Biochemist: The target is septicolysin, from Actinomycetes, and the design is a 75-residue minibinder.

Target sequence: MKLAEALARRAELTQRFQELRGRAVASARHQEGDQPDEDPGELLAEAERVAAELEELMARINATNLATEVEPGLTVTRALARRDVLRLRRDLRVDLADAGSVGQGGRFGRSEIKSVSSVDVRALRHDADALAAELRALDSRLQATNWTTEVVDG

Starting binder sequence: MSLKELLGLDDEAAEDLLDLYEKAKNGTISASEFYSRIKKLSKFYEKVSDKMSEEALEAFFEISSEIMEAYENFR

Backbone model:
């Protein structure tokens, strides 16, 4: 099983568990003299089988992420954290540059008090572009790893 | 250059990949179908990846990232 497949299977098992939970809860009561639409005991037993497979798969994914490097010295685990933080750093610079640009229009021909930028908008956009490029490069290496790496035995 | 031409896909394979992308973006794909489509895509990648140009591989990884990120946003 490739790492990309395992990530998708984990999502499937998580959704399957939620579906079984909803069906079991909906069948928890029935009208007297009738039968429930489904057997909640069978639904619970199936949910327990799904939960056991999900736990095993989560453990295997985590072990694979720690044992696999997207490049020398950088594990999948570390690369995922770096990617998430790169997004935060980029988005902060974009938001700050956007906010620093807002007060630019409508000044000519009026005697209003002007607002001025507290930040170097051009430098922020340049830095944001560099972070976006770094993010794309890291994400490309993560995807290459997802499609080529076999998930380890748990 | 179209995604088909870049990846060296026939028309059906290119339409399949774009359909998966659109369904992931729109949240109109079940988790079971998504897993089935990822398995199919993984087998396709294994079959053709060593014949893809570096440009084609980069494009594949970009759309794969978009698909996976879009799907996670609906979880």
């Amino acid at each position: 099983m490739k790492l990309a497949e395992a990530l998708a299977r984990r999502a499937e098992l998580t959704q399957r568990f939620q579906e079984l939970r909803g069906r079991a809860v909906a069948s928890a009561r029935h009208q007297e003299g009738d039968q429930p639409d489904e057997d909640p005991g069978e639904l619970l037993a199936e949910a327990e089988r799904v939960a056991a497979e999900l736990e095993e798969l989560m453990a295997r994914i985590n072990a694979t992420n720690l044992a696999t490097e997207v490049e020398p010295g950088l594990t999948v685990t570390r690369a995922l954290a770096r990617r998430d933080v790169l997004r935060l750093r980029r988005d902060l610079r974009v938001d700050l540059a956007d906010a620093g640009s807002v007060g630019q229009g409508g000044r000519f021909g009026r005697s209003e008090i002007k607002s001025v930028s507290s930040v170097d908008v051009r430098a922020l956009r340049h830095d944001a572009d560099a972070l976006a490029a770094e993010l794309r490069a890291l994400d490309s290496r993560l995807q290459a790893t997802n499609w080529t790496t076999e998930v380890v035995d748990g | 250059m179209s995604l088909k031409e870049l990846l060296g896909l026939d028309d059906e394979a290119a339409e399949d990949l774009l359909d998966l992308y659109e369904k992931a973006k729109n949240g109109t794909i079940s988790a079971s179908e998504f897993y089935s489509r990822i398995k199919k895509l993984s087998k396709f990648y294994e079959k053709v990846s060593d014949k893809m140009s570096e440009e084609a591989l980069e494009a594949f990884f970009e759309i794969s990232s978009e698909i996976m990120e879009a799907y996670e946003n609906f979880r």

Where does the binder sit?

Structural biologist: On a mostly helical surface. All structures and binding effects here are computed estimates, with no experiment behind them. The binder's third helix lies along the target's Ala4, Glu5, Ala8 and Glu12, and its fourth meets the target's Asp139, Gln143 and Ala144. Side chains from both helices surround the target's Trp147.

Biochemist: The first step is Arg75 to Ala, at the binder's tail. Does it tend to improve or spoil binding?

Structural biologist: In the prediction, it seems to do neither. Arginine touches the target's Ala11 but lies near the similarly charged Arg10, while alanine has no lasting contact. Losing a contact may offset relieving a repulsion. The starting design remains the current lead.

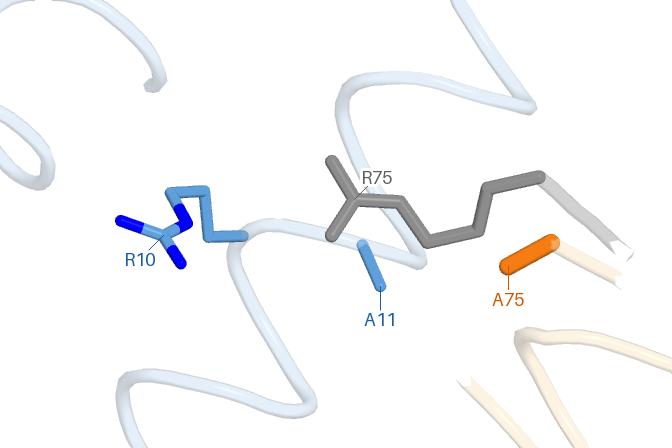
Arg75 to Ala near the target's Arg10 and Ala11, with the old side chain gray, the new one orange and target residues blue. In every panel, a dashed line is a polar contact in that particular model; the text counts only contacts that most of the models share.

Biochemist: Sort Ser42 to Thr with Phe61 to Ser: stronger binder, weaker binder or no change?

Structural biologist: A much weaker predicted binder, so neither is kept. In the third helix, threonine lacks serine's hydrogen bond to the target's Glu5. In the fourth, Phe61 covers the target's Gln143, Ala144 and Trp147, whereas serine meets only Ser140, with a hydrogen bond. Losing that aromatic cover is plausibly costly, but either replacement could be responsible.

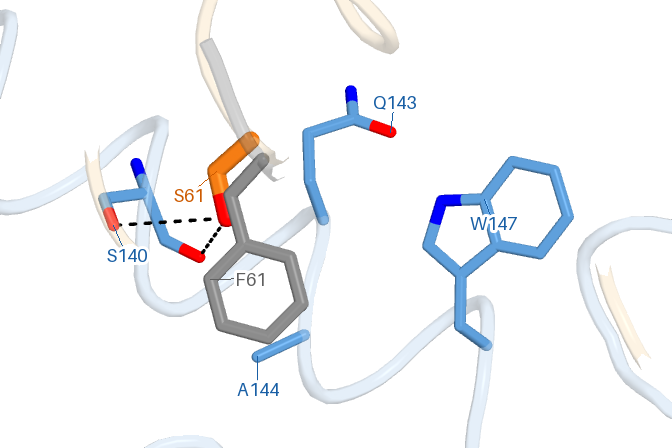
Phe61 to Ser beside the target's Ser140, Gln143, Ala144 and Trp147.

Biochemist: Is Tyr45 to Phe worth synthesizing if I want tighter binding?

Structural biologist: Likely yes, as predicted binding improves. This third-helix tyrosine touches the target's Trp147 and Thr148, and phenylalanine keeps only Trp147. I infer that the ring does the useful work, while the hydroxyl may be costly to withdraw from water. The Phe45 variant becomes the current lead.

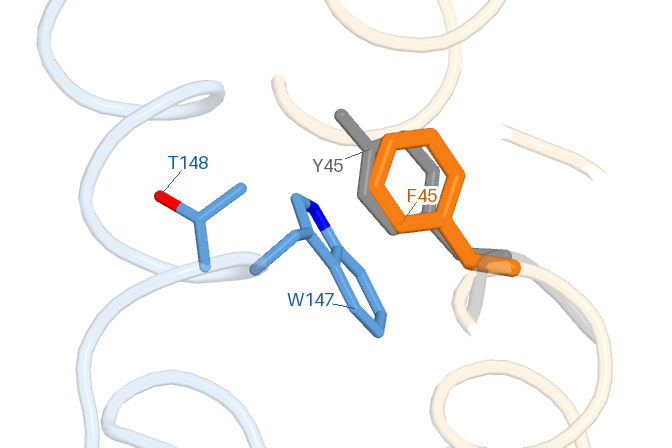
Tyr45 to Phe beside the target's Trp147 and Thr148.

Biochemist: Would Ala31 to Val with Ser64 to Lys be preferred over the current lead?

Structural biologist: No, the lead is predicted to bind far better, and it stays. Its Ala31, in the third helix, nestles against the target's Glu12 and Gln15, and its Ser64, in the fourth, touches and hydrogen-bonds to the target's Trp147. Larger side chains may not fit, but the variant cannot be placed reliably on the target, so its contacts are unknown.

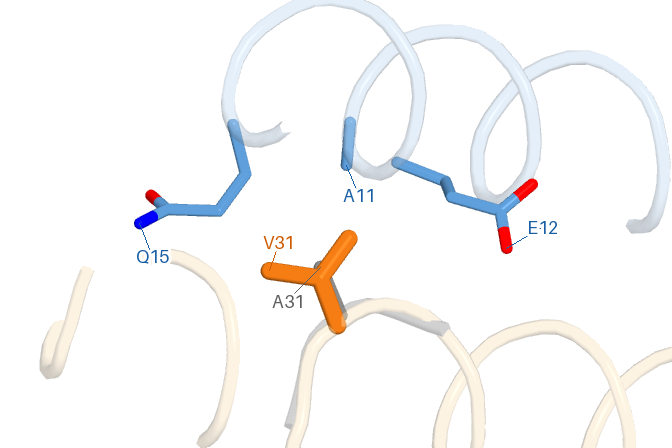
Ala31 to Val, overlaid on the earlier design's pose, with the target's Ala11, Glu12 and Gln15.

Biochemist: Which better describes Lys39 to Val, a stronger binder or a weaker one?

Structural biologist: Neither; modelled binding is equivalent, and the lead stands. Both side chains touch the target's Glu5 from the third helix. Elsewhere, the binder's Ala31 backbone gains a hydrogen bond to the target's Gln15, while the binder's Glu46 loses its salt bridge to the target's Lys2. The charge at position 39 appears dispensable.

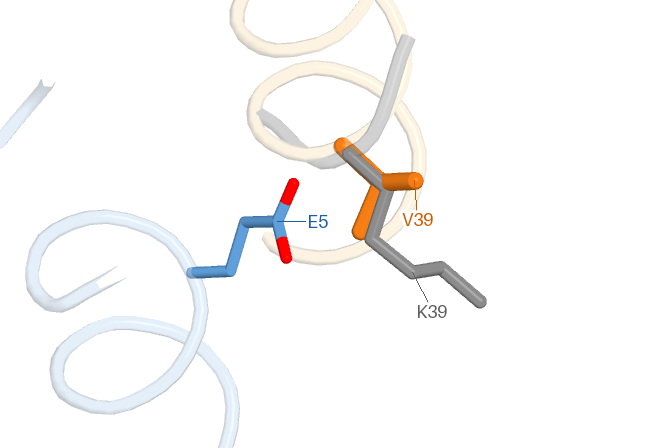
Lys39 to Val beside the target's Glu5.

Biochemist: Suppose Met68 to Phe and Asn73 to Val are introduced together. What happens to binding?

Structural biologist: It is predicted to improve, and both enter the current lead. In the fourth helix, methionine only grazes the target's Ala4, Gln143 and Trp147, while phenylalanine settles against Ala4. A rigid ring may fill the space beside that small residue better. Binder position 73, in the tail loop, makes no persistent contact either way, though this step cannot apportion the credit.

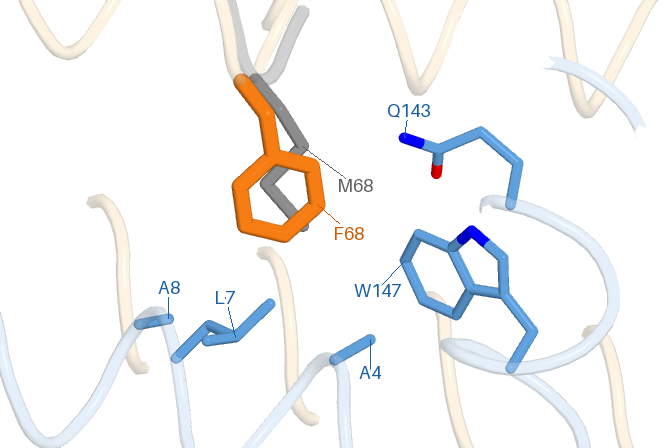
Met68 to Phe among the target's Ala4, Leu7, Ala8, Gln143 and Trp147.

Biochemist: Does Glu46 to Asp with Ser65 to Asn tend to help or harm binding?

Structural biologist: Neither, by the prediction, so the pair is set aside. In the third helix, aspartate turns a glancing contact with the target's Lys2 into a salt bridge. In the fourth, asparagine touches the target's Asp139 and Gln143 but loses serine's hydrogen bond to Asp139.

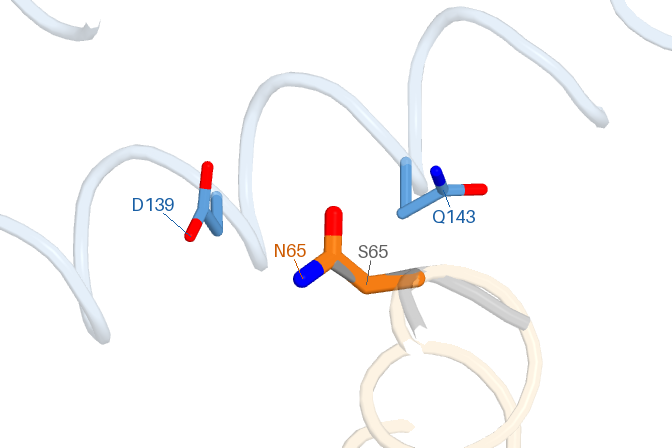
The binder's Ser65 to Asn beside the target's Asp139 and Gln143.

Biochemist: Which bin takes Ser65 to Asn alone: stronger, weaker or no change?

Structural biologist: No change in computed binding, and serine stays. This time asparagine preserves the hydrogen bond to the target's Asp139, along with the Gln143 contact. Either small polar side chain seems to suit this spot.

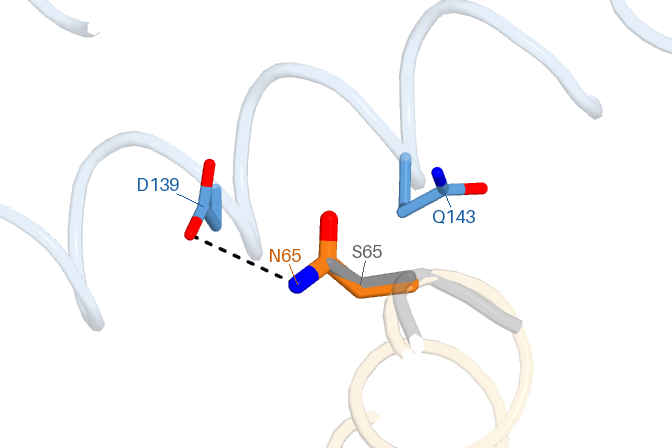
The binder's Ser65 to Asn with the target's Asp139 and Gln143.

Biochemist: Is Ala31 to His with Ile38 to His worth making for tighter binding?

Structural biologist: No, it is expected to bind far worse and is dropped. His31 contacts the target's Ala11 and Gln15 instead of Glu12 and Gln15. Further along the third helix, His38 keeps isoleucine's contacts with the target's Ala4, Ala8 and Trp147 but loses Glu5. The binder's Ser42 also parts from that glutamate, and its Leu41 from that tryptophan. A polar ring may disrupt this largely nonpolar patch, although His31 could share the blame.

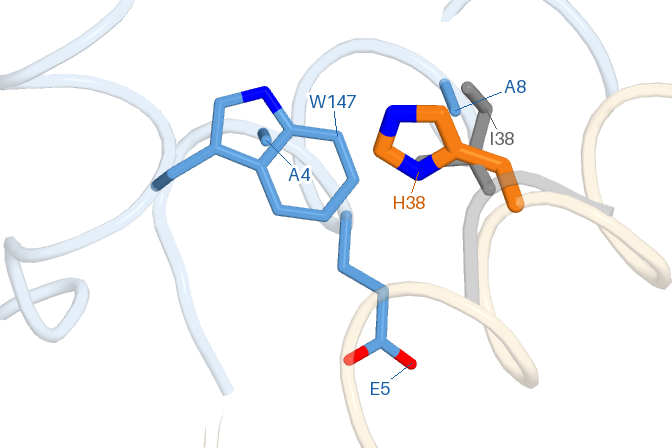
Ile38 to His among the target's Ala4, Glu5, Ala8 and Trp147.

Biochemist: Would Glu46 to Asp alone be preferred for engaging the target?

Structural biologist: No, neither version is predicted to bind better, so glutamate remains. Aspartate again forms a salt bridge with the target's Lys2, which glutamate only brushes. Competition from water may leave that charge pair worth little.

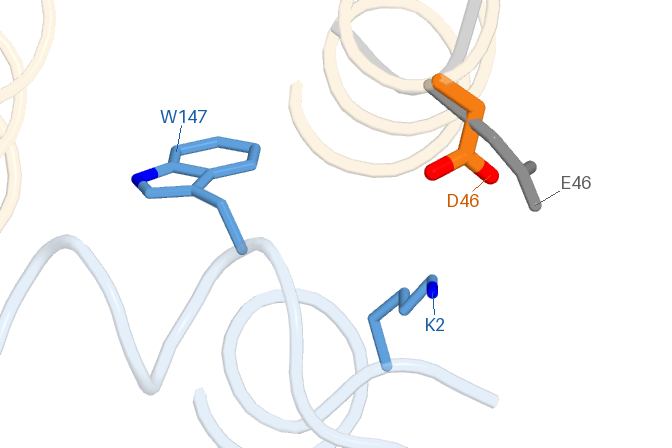
Glu46 to Asp near the target's Lys2 and Trp147.

Biochemist: On the current lead, does Lys39 to Val give a stronger binder or a weaker one?

Structural biologist: Neither; predicted binding is again equivalent. Valine rests against the target's Glu5 as lysine does, suggesting that a nearby opposite charge need not contribute much. The lead keeps lysine.

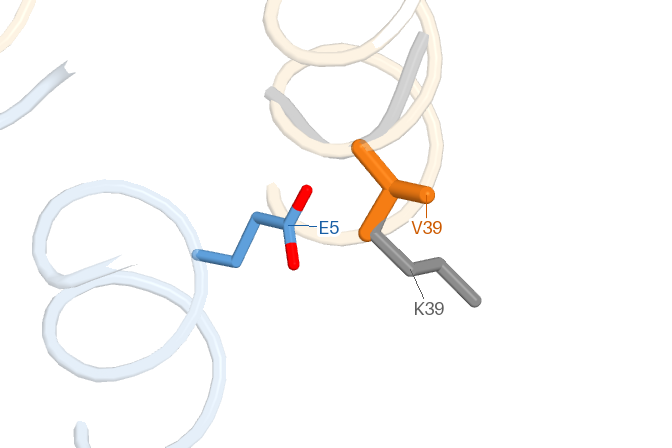
Lys39 to Val next to the target's Glu5.

Biochemist: Suppose the next step is Phe74 to Ala. What happens?

Structural biologist: Probably little change, according to the model, and the lead is retained. Neither side chain at this tail-loop position stays in contact with the target, so removing the ring takes nothing evident from the interface.

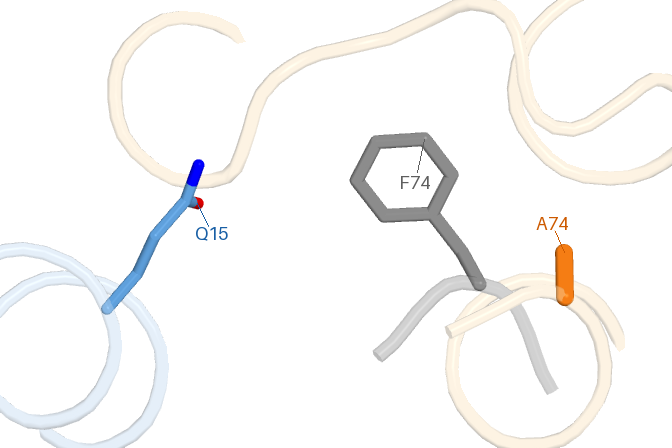
Phe74 to Ala, shown with the target's Gln15.

Biochemist: Could you tell me whether Ala31 to Ile with Phe45 to Trp improves or spoils binding?

Structural biologist: It spoils predicted binding badly, and neither is adopted. Ile31 adds the target's Ala11 to alanine's partners but loses the backbone hydrogen bond to Gln15. Trp45 still touches the target's Trp147 and adds a hydrogen bond to its backbone. Meanwhile, the binder's Tyr35 loses contact with the target's Glu5, its Ser42 loses the hydrogen bond there, and its Ile38 leaves the target's Ala4. Extra bulk at either position may shift the helix between them.

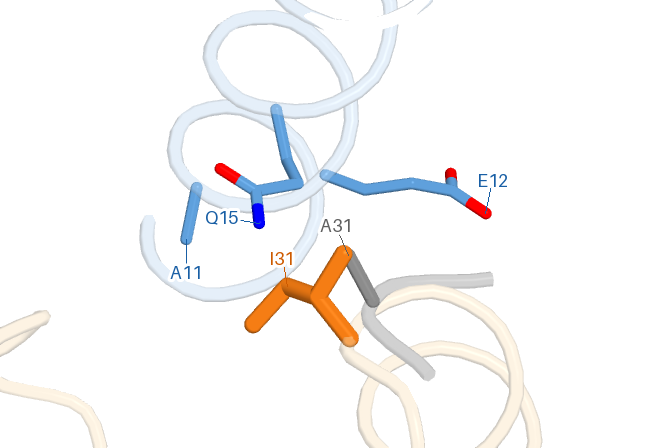
Ala31 to Ile beside the target's Ala11, Glu12 and Gln15.

Biochemist: Sort Ser42 to Trp for me: stronger, weaker or unchanged?

Structural biologist: Far weaker in the prediction, so serine stays. Tryptophan touches the target's Lys2 and Trp147 but gives up serine's hydrogen bond and contact with Glu5. The disturbance spreads, with the binder's Ile38 leaving the target's Ala4 and its Ser65 losing the hydrogen bond to the target's Asp139. The ring is probably too large for this space.

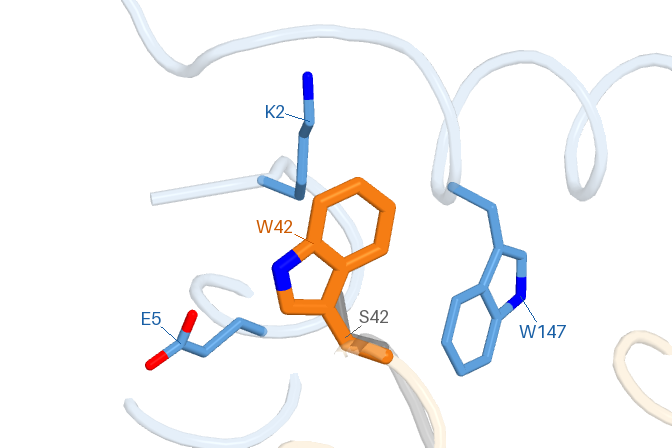
Ser42 to Trp among the target's Lys2, Glu5 and Trp147.

Biochemist: Is Glu46 to Asp with Arg75 to Ser worth synthesizing for a tighter binder?

Structural biologist: Probably not; computed binding looks unchanged, and the lead stands. Aspartate makes its salt bridge with the target's Lys2, while serine loses arginine's contact with the target's Ala11 and finds no stable substitute. Neither interaction appears to count for much.

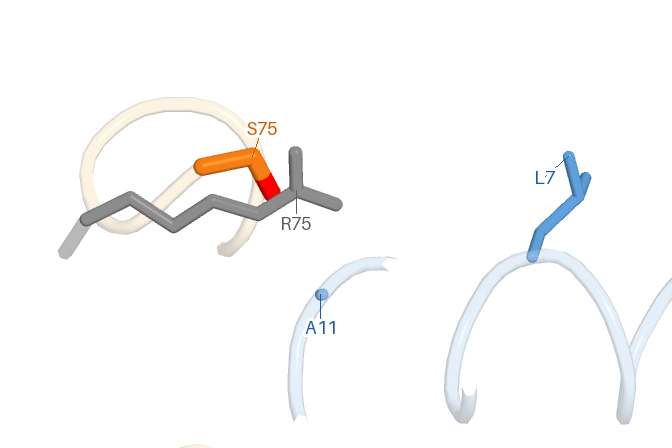
Arg75 to Ser near the target's Leu7 and Ala11.

Biochemist: Would Ser42 to Lys be preferred over the current lead?

Structural biologist: No, the lead is expected to bind far better and is kept. Lysine retains contact with the target's Glu5 and Trp147, reaches Lys2, and exchanges serine's hydrogen bond to Glu5 for a salt bridge. Those contacts alone do not explain the large loss. My inference is that a long, charged chain fits poorly where a compact hydroxyl sits comfortably.

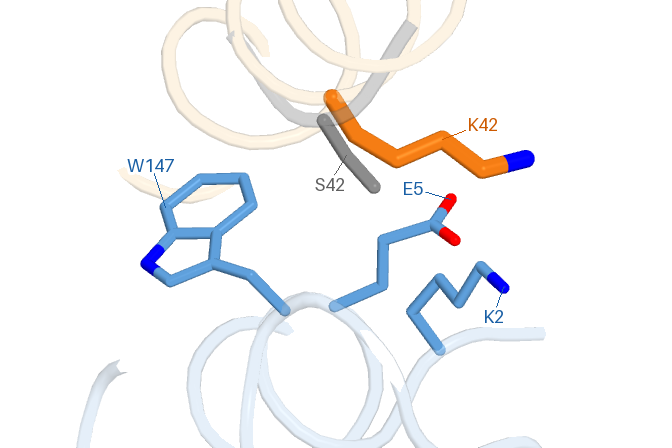
Ser42 to Lys among the target's Lys2, Glu5 and Trp147.

Biochemist: Is the Ala31 to Pro variant better described as stronger or weaker?

Structural biologist: Neither; it is modelled as binding equivalently, and alanine stays. Proline keeps the contacts with the target's Glu12 and Gln15, without the backbone hydrogen bond to Gln15. It is compact and often tolerated near the start of a helix, so size may matter more here than that bond.

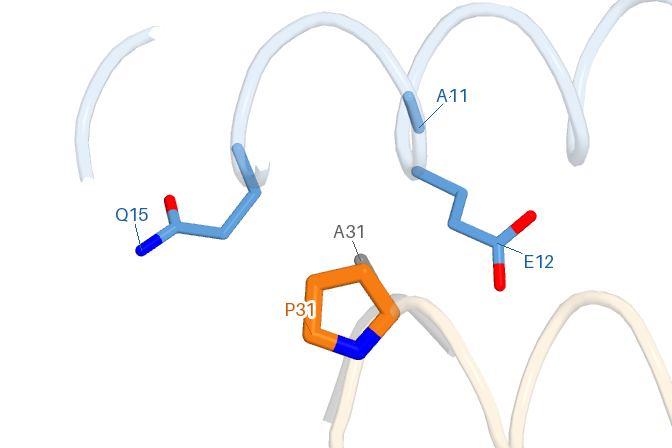
Ala31 to Pro beside the target's Ala11, Glu12 and Gln15.

Biochemist: If Tyr35 to Glu is introduced, what happens to binding?

Structural biologist: Little change is predicted, so the lead keeps tyrosine. That third-helix ring spans the target's Glu5, Ala8, Arg9 and Glu12. Glutamate loses Glu5 and brings a negative charge near Glu12, which also loses its hydrogen bond with the binder's Ser32. The contacts do not explain why this is tolerated.

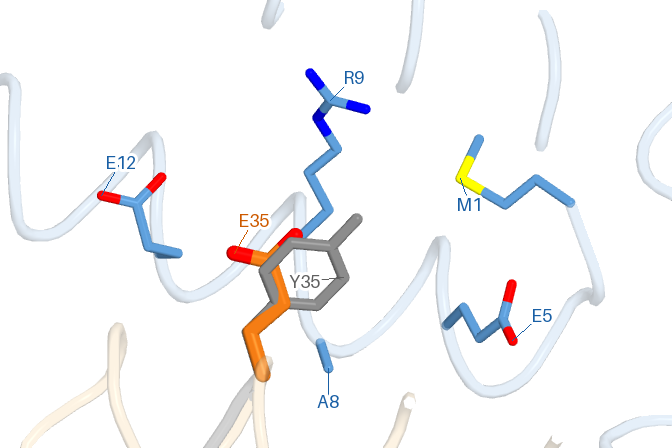
Tyr35 to Glu with the target's Glu5, Ala8, Arg9 and Glu12.

Biochemist: Does Arg75 to Asn tend to improve or spoil binding?

Structural biologist: It improves predicted binding and joins the current lead. Where arginine leans on the target's Ala11, asparagine lies against the target's Leu7 and Leu80 and hydrogen-bonds to the target's Asn65. Alanine and serine also remove the positive charge, without benefit, so the gain probably comes from the short amide anchoring the tail in this new spot.

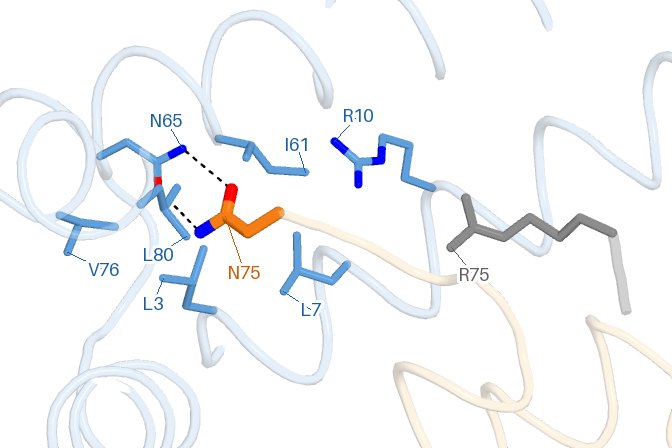
Arg75 to Asn, with the old binder overlaid on the new pose, near the target's Leu7, Arg10, Asn65 and Leu80.

Biochemist: Which design is best overall?

Structural biologist: The one carrying Tyr45 to Phe, Met68 to Phe, Asn73 to Val and Arg75 to Asn. It is predicted to bind far better than the start, with a confidently modelled interface. Here its Phe68 touches the target's Trp147 as well as Ala4, and its Val73 meets the target's Leu7.

Final binder sequence: MSLKELLGLDDEAAEDLLDLYEKAKNGTISASEFYSRIKKLSKFFEKVSDKMSEEALEAFFEISSEIFEAYEVFN

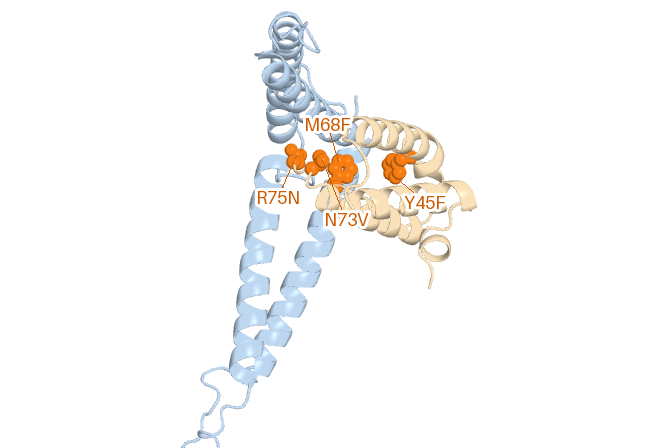
The whole final complex, with the target pale blue, the binder pale orange and side chains that differ from the start as orange spheres.

Biochemist: So what does this target want from a binder?

Structural biologist: The predictions favor nonpolar cover over the target's Trp147, Ala4 and Ala8, supplied by the binder's Phe34, Ile38, Leu41, Phe45, Phe60, Phe61 and Phe68. They also favor small, well-placed polar groups: the binder's Ser42 bonding to the target's Glu5, and its Asn75 bonding to the target's Asn65. Binder positions 35, 39, 46, 65 and 74 tolerate the replacements tried, without gain.

They argue most directly against large side chains at binder position 42, even one offering a salt bridge. With less certainty, because those replacements come in pairs, they disfavor histidine at 38, threonine at 42, tryptophan at 45, serine at 61, lysine at 64, and branched or bulky residues at 31, where alanine or proline serves. Overall, the predictions favor a close fit over added charge pairs.